# Side-chain swaps in an antibody Fv modelled against a DUF2190 protein

The starting design was an antibody Fv, a paired heavy and light variable domain, for which the model found no reliable position on the target, a DUF2190 domain-containing protein from Actinomycetes. Every structure and binding effect described here was predicted by computation, not measured.

Target sequence: MSNPTFSLGELTRKAGKPVEKFRLVKETEGKIEHAGAEDFPFGVITEAAAPQTGPEDNVLAHGLPEIVRVGTTQRVVNIATDDVITAGAVVYAAADGKVSDQGSIKVGIADRAVKNGLVRVHLFHPSIFAPTAGSPAPTPAEN

Starting design: VH: EVQLVESGGGLVKPGGSLKLSCAASGFTIDNDEMSWVRQTPEKRLEWVAMIYGKKGAIYYPDSVKGRFTISRDNAKNTLYLQMSSLRSEDTAMYYCARNDIGTPNKYWGQGTLVTVSA VL: DIQMTQSPASQSASLGESVTITCLASQTIDDDLAWYQQKPGKSPQLLIYAASNLADGVPSRFSGSGSGTKFSFKISSLQAEDFVSYYCQQDYEEIDTFGGGTKLEIK

Co-folded model of the target and the binder:
């Protein structure tokens, strides 16, 4: 029996609430919604989705699927932000599935400065688990 | 529905000043990436100013730095371009533009003409 | 600054033909390239962003490709309304730059 796979650590999930592309998401009871500033995100989405709330045609009426692919592993991905973020900055979870240059939950390292409301992030880069300044730790091997 | 309407263009002598306005509707400008882009009589497109984010980061090319100032008034939902020390090469149609997330210059106004001549 | 070299400056073609327009960047811009159409007397309109993504409502006869420094824009099966001007633009950094433009004329 072959292993069921989603390329590069992508998983499929139902939306528990309307979600927009380029957002961090959290998982609650097997469904996703935008992650908040105090959530360690389950992953990131690049397509919009919304729950089906009626018996028929809700997906067709809204034009959005109920199911979306979620990127859950280290990746380079654009994520929405309202802030000015510079290359190399530590990127944190923020409200509404966005990211910020300040916060409590590290999610990655900015690859380049924000452009067009998106920051390119090395999401889940191992260095976000390193101790704060003054305490060197090796970056875990990536396999 | 997003709309951008420029105004304030006109004829001005070299060395003069002019303030352009871009009235926005259908969105709030307080943290969007917005730009001024001009088109010369030779049909070349040139970016001349950008502002974005709640902190209002501002960028200019060297050709206008020190002479042009972009600003916004969030209460009036209006973007401005203050132009000073105008030169004949500043003659152009001036557009304001707004990005959508992940998408550069998705919305454009119809432009306002600035003519700098003696 | 990143310089964009767009070629050709003008191109003649017939209805139903295909044309390709090229932009070269002076340094890598990954896939951060946009293509615009401008009809006479109108503001530019976005056709393609991120090198290959069609903007909403843009017909599938328009396509873009490339990454790094060399980018191509293609119109398949030219229609009468396609004989207007086209521009590329890099949006890799805060200082945006446009190509010099291509005027497409009916033969």

Residues are numbered sequentially along each chain, without an antibody numbering scheme. Those labelled heavy or light belong to the binder.

## Round 1: heavy M50Y and heavy I101L

Heavy M50Y in CDR-H2 and heavy I101L in CDR-H3 gave a design inferior to the start by the score. One swap introduced an aromatic ring and the other moved an aliphatic branch. Neither design docked convincingly, so contacts could not explain the difference.

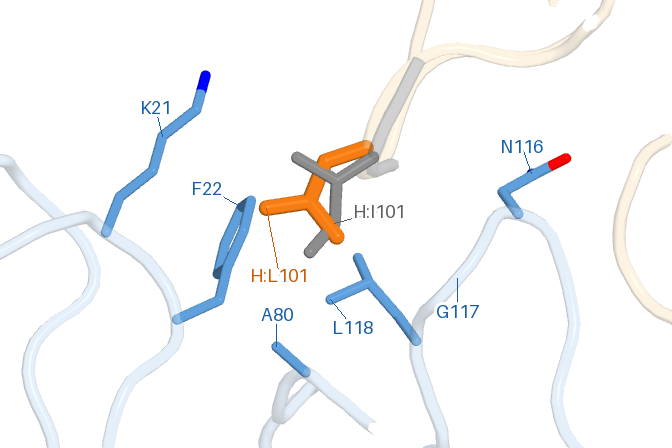
Heavy I101L near target Phe22, Ala80 and Leu118, with the old side chain gray, the new one orange and target residues blue. Here and below, any dashes link polar atoms that lie close in one sampled model; the text counts only contacts that most of the models share.

## Round 2: heavy P104S and light D30Q

With heavy P104S in CDR-H3 and light D30Q in CDR-L1, the Fv was less likely to bind, by the model. The pair removed a backbone constraint and a negative charge, but the pose remained uncertain and neither loss could be blamed.

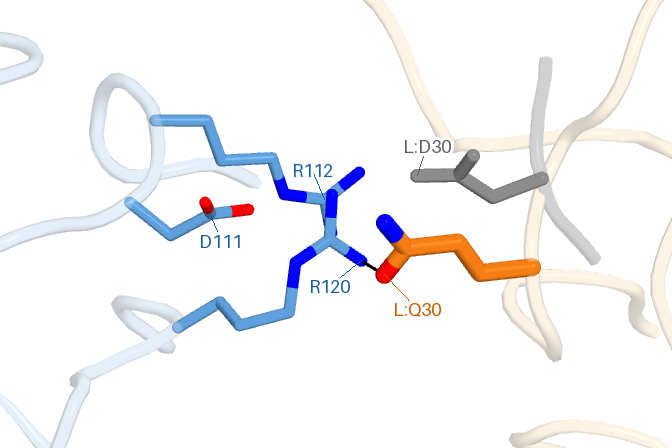
Light D30Q with target Asp111, Arg112 and Arg120.

## Round 3: heavy D100Y and light Y92P

Heavy D100Y and light Y92P together were inferior by the score. CDR-H3 traded an acid for a bulky ring, while CDR-L3 traded a ring for a rigid proline. Again there was no dependable interface to interpret, and the start remained the running best.

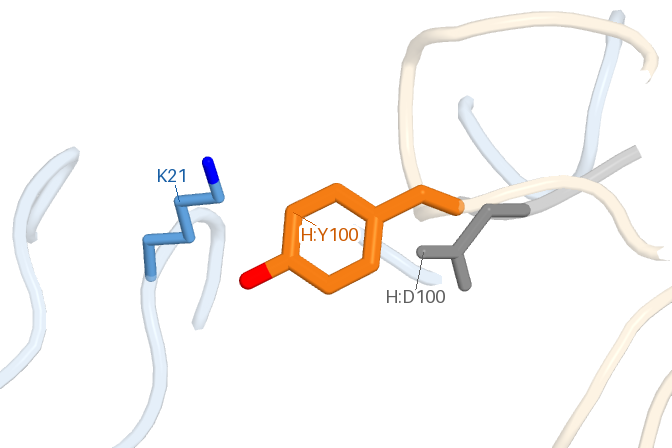
Heavy D100Y with target Lys21.

## Round 4: heavy N99S and heavy D100S

The adjacent CDR-H3 swaps heavy N99S and heavy D100S made binding more likely, by the model, and were carried forward. A credible pose now appeared, with both serines grazing target Asn116. Smaller, uncharged side chains may have let the loop settle around that asparagine, although the swaps were not tested separately.

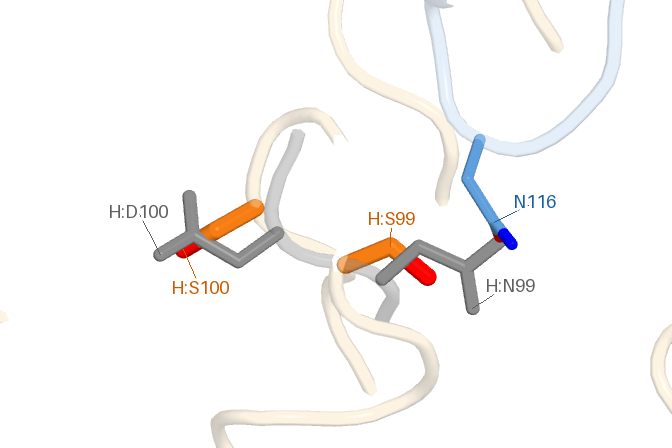
Heavy N99S and heavy D100S with target Asn116.

## Round 5: heavy Y52E and heavy T103R

Combining heavy Y52E with heavy T103R was far inferior to the running best by the score, and the pose was lost. Heavy Tyr52, in CDR-H2, had lain against target Asp83, Val84, Val114 and Gly117 and hydrogen-bonded to the backbone of Thr81 and Asp83. Glutamate plausibly suited this greasy, acid-edged patch poorly. However, arginine also added bulk and charge where heavy Thr103 had brushed target Asn116.

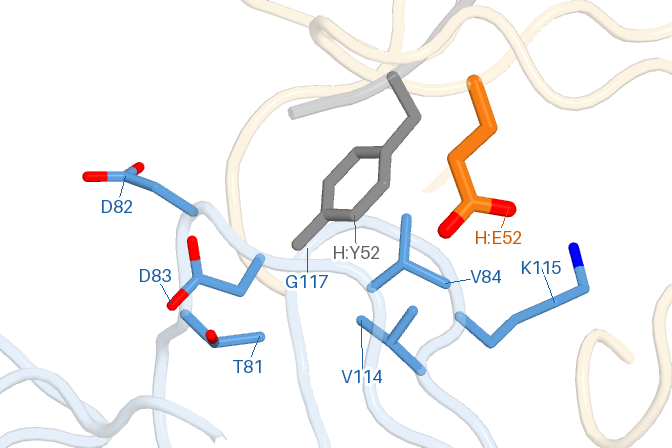
Heavy Y52E with target Thr81, Asp82, Asp83, Val84, Val114 and Gly117.

## Round 6: heavy Y52F

Heavy F52 arose from the single swap Y52F, which was superior by the score and entered the running best. Removing the hydroxyl ended the backbone hydrogen bonds, but the ring stayed against target Val114 and Gly117 and now met Asp82 in place of Asp83 and Val84. The ring's fit apparently mattered more than those bonds.

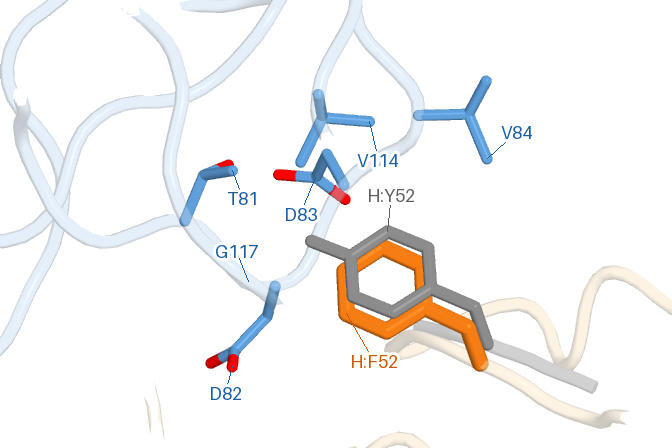
Heavy Y52F with target Asp82, Asp83, Val84, Val114 and Gly117.

## Round 7: heavy G102P and light Y92F

Heavy G102P with light Y92F left the Fv far less likely to bind, by the model, and without a reliable pose. Heavy Gly102 had formed a main-chain hydrogen bond with target Asn116, whereas light Tyr92 had only skimmed target Arg112. Proline lacks an amide hydrogen and restricts the backbone, making it the likelier culprit, though this was not isolated.

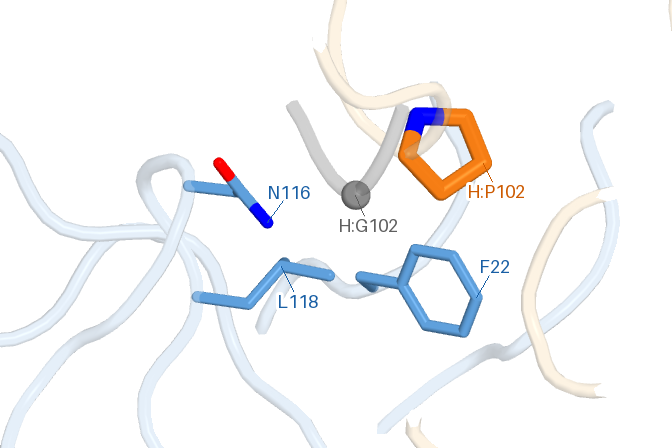
Heavy G102P with target Phe22, Asn116 and Leu118.

## Round 8: heavy I101M and light D32T

By the score, heavy I101M plus light D32T was far inferior. Heavy Ile101 had rested on target Ala80 and Leu118, and light Asp32 had formed a salt bridge with target Arg112. Afterwards the Fv could not be placed with confidence. Flexible methionine may have fitted the hydrophobic spot less well, and threonine could not supply the charge; either might have been responsible.

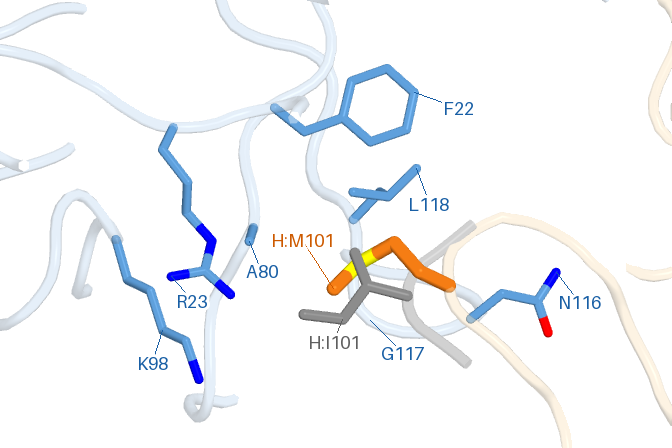
Heavy I101M with target Phe22, Ala80 and Leu118.

## Round 9: light D31Y

Light D31Y was about level with the running best by the score and was not kept. Neither aspartate nor tyrosine held a lasting contact with the target, which probably explains why this CDR-L1 position tolerated so different a side chain.

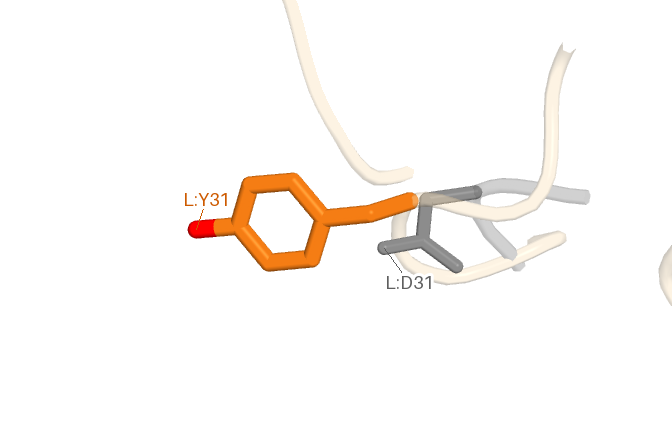
Light D31Y, with no target residue close enough to be drawn.

## Round 10: heavy N31D and light E94Q

The model rated heavy N31D with light E94Q less likely to bind. Heavy Asn31, in CDR-H1, had packed and hydrogen-bonded against target Asp82; aspartate lost this contact, plausibly through charge repulsion. Light Gln94 hydrogen-bonded to the backbone of target Val114, where glutamate had merely grazed Lys115. Heavy Glu33 also gained a salt bridge to target Lys115, while heavy Pro104 stopped packing on target Asn116.

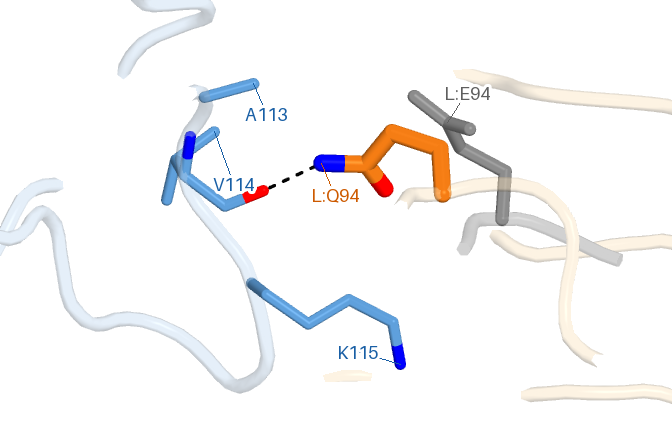
Light E94Q with target Ala113, Val114 and Lys115.

## Round 11: heavy F52I

Heavy F52I alone was far inferior by the score. The ring's packing on target Asp82, Val114 and Gly117 disappeared along with the pose. Since tyrosine and phenylalanine both supported docking, this site seemed to need a flat aromatic surface, which a branched aliphatic side chain could not provide.

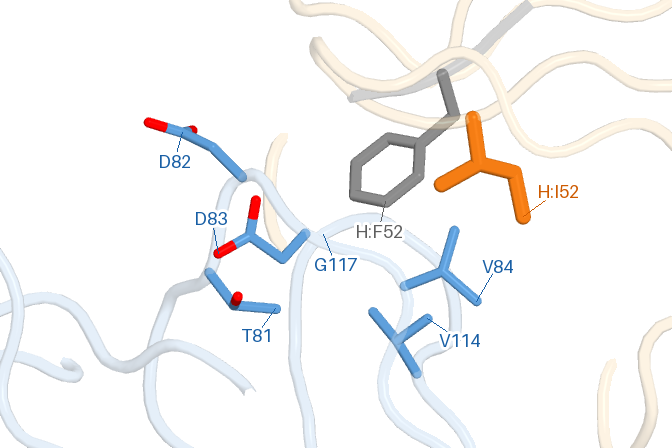
Heavy F52I with target Asp82, Val114 and Gly117.

## Round 12: heavy G53I

Binding became less likely, by the model, with heavy G53I. Glycine had lightly touched target Asp82, but isoleucine found no stable partner, and heavy Asn31 and Phe52 both lost their hold on that aspartate. New salt bridges from heavy Lys54 to target Asp82 and heavy Lys55 to target Asp83 did not compensate. The added bulk probably shifted CDR-H2.

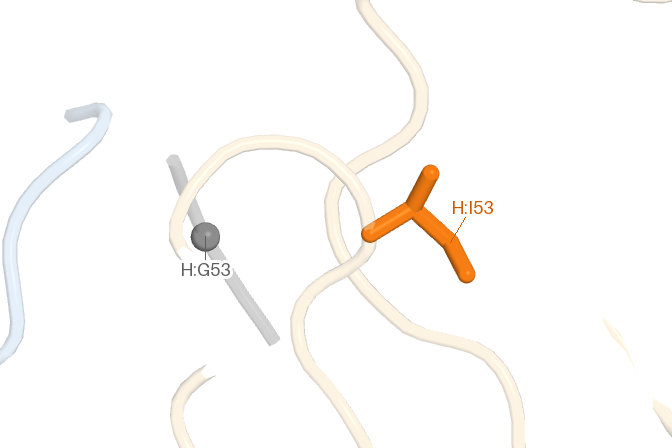
Heavy G53I, with the old binder laid onto the new pose and no target residue close enough to be drawn.

## Round 13: heavy T103V and light D30E

Heavy T103V and light D30E proved superior by the score, and both joined the running best. Valine brushed target Asn116 much as threonine had. Light Glu30 kept the aspartate's salt bridge to target Arg112 and also reached Arg120. That longer reach offered the clearest explanation, though a contribution from valine could not be excluded.

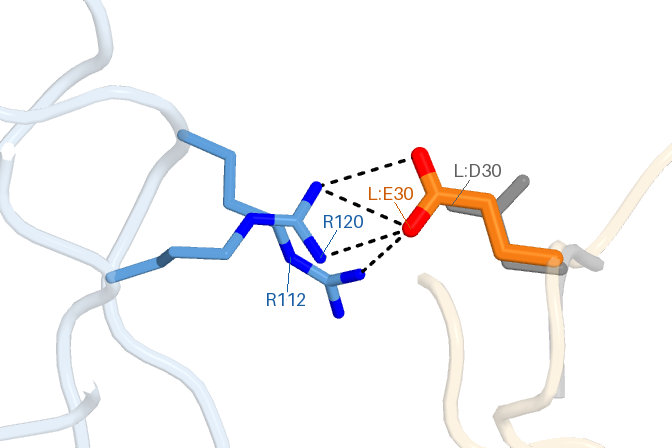
Light D30E with target Arg112 and Arg120.

## Round 14: light D91Y and light E94Q

The CDR-L3 pair light D91Y and light E94Q was more likely to bind, by the model, and was carried forward. Light Tyr91 lay against target Lys115, which aspartate had scarcely reached, and light Gln94 again bonded to the backbone of target Val114. Heavy Glu33 gained a salt bridge to target Lys115 and packing on Asn116, heavy Lys54 settled against target Asp82, and heavy Pro104 lost its packing on target Asn116.

Removing nearby acids may have freed the target lysine to pair with heavy Glu33. Light E94Q had also appeared in round 10 with the opposite outcome, so its own contribution remained uncertain.

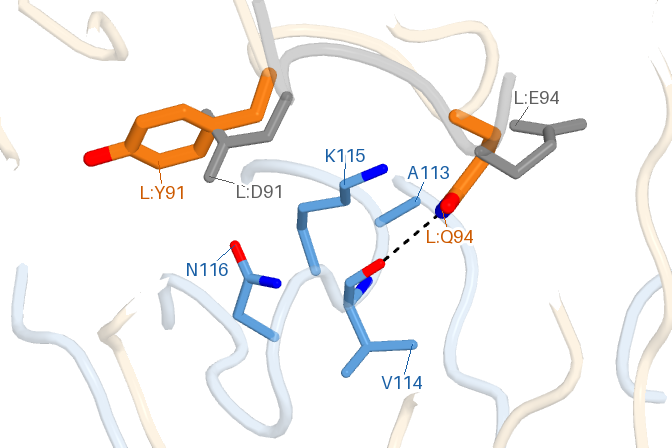
Light D91Y and light E94Q with target Val114, Lys115 and Asn116.

## Round 15: heavy E33T and heavy Y59R

Heavy E33T together with heavy Y59R was far inferior by the score. Heavy Glu33 had paired with target Lys115 and hydrogen-bonded to both the side chain and backbone of Asn116; the short, neutral threonine only skimmed Asn116 and Gly117. Arginine lost heavy Tyr59's faint contact with target Val84, and packing by heavy Phe52 and Ser99 also receded. Losing the glutamate was the more probable cause.

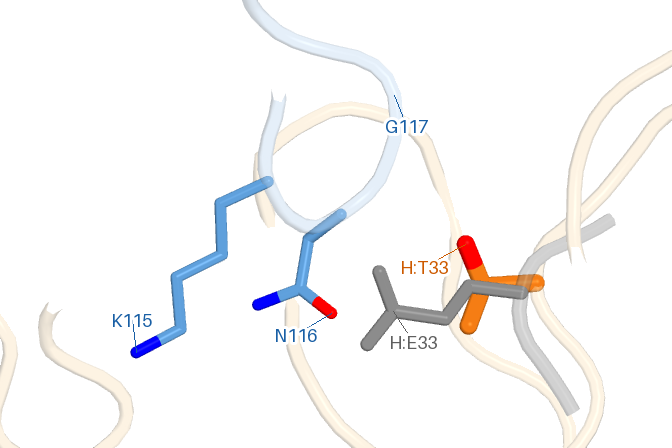
Heavy E33T with target Lys115, Asn116 and Gly117.

## Round 16: heavy Y59V and light D32Y

By the model, heavy Y59V with light D32Y was far less likely to bind. Light Tyr32 packed and hydrogen-bonded against target Arg112 in place of the salt bridge, while heavy Val59 made no lasting contact. Heavy Lys55 and Ala57 gained contacts with target Asp83 and Val84, respectively, but heavy Asn31 let go of target Asp82 and heavy Glu33 lost its bridge to target Lys115. The Fv seemed to have shifted, through either swap or both.

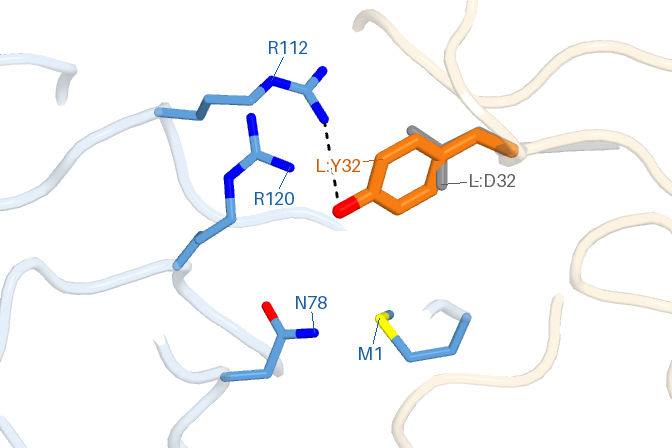
Light D32Y with target Asn78, Arg112 and Arg120.

## Round 17: heavy S100L

Heavy S100L was inferior by the score. Leucine touched target Asn116 as lightly as serine had, while neighbouring heavy Ser99 lost its packing there. The larger side chain may have disturbed CDR-H3 without adding useful contact.

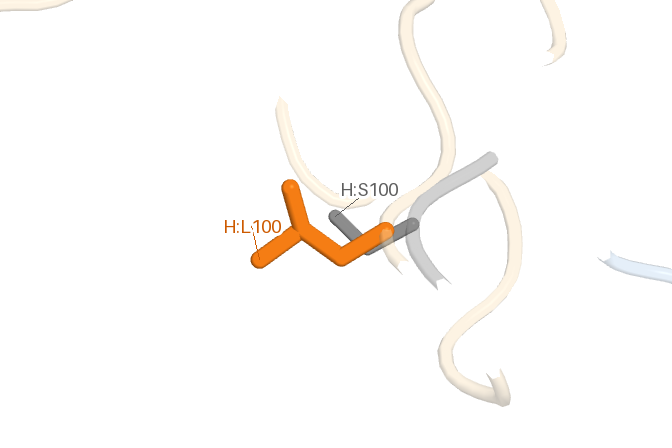
Heavy S100L, with no target residue close enough to be drawn.

## The final design

The best design overall came from round 14 and carried heavy Y52F, N99S, D100S and T103V with light D30E, D91Y and E94Q. It was far superior to the start by the score, although its predicted interface was only moderately confident.

Final design: VH: EVQLVESGGGLVKPGGSLKLSCAASGFTIDNDEMSWVRQTPEKRLEWVAMIFGKKGAIYYPDSVKGRFTISRDNAKNTLYLQMSSLRSEDTAMYYCARSSIGVPNKYWGQGTLVTVSA VL: DIQMTQSPASQSASLGESVTITCLASQTIEDDLAWYQQKPGKSPQLLIYAASNLADGVPSRFSGSGSGTKFSFKISSLQAEDFVSYYCQQYYEQIDTFGGGTKLEIK

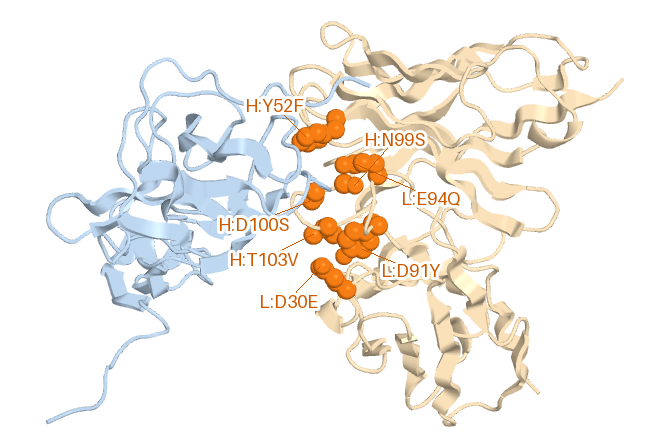
The final complex, with the target pale blue, the binder pale orange and side chains that differ from the start as orange spheres.

## What the target wants from a binder

The predictions favored a close grip on the target loop from Arg112 to Gly117. Target Asn116 was held by heavy Glu33, a small polar heavy Ser99 and the backbone of heavy Gly102. Target Lys115 was met by acids at heavy 33 and light 96, a ring at light 91 and the backbone of light Glu93, while light Gln94 bonded to the backbone of target Val114. Acids at light 30 and 32, along with light Tyr92, engaged target Arg112, and the longer light Glu30 extended to target Arg120.

Beside this polar network, the model favored phenylalanine at heavy 52 against target Asp82, Val114 and Gly117, and retained isoleucine at heavy 101 on target Ala80 and Leu118. Neutral heavy Asn31 and the backbone of heavy Lys54 hydrogen-bonded to target Asp82.

Single swaps argued against replacing the heavy 52 ring with an aliphatic side chain and against bulk at heavy 53 or 100. Paired swaps argued, less directly, against proline at heavy 102, an acid facing target Asp82, and the loss of heavy Glu33, heavy Tyr59 or light Asp32. New contacts did not improve predicted binding when they came at the expense of the established hold on target Asp82.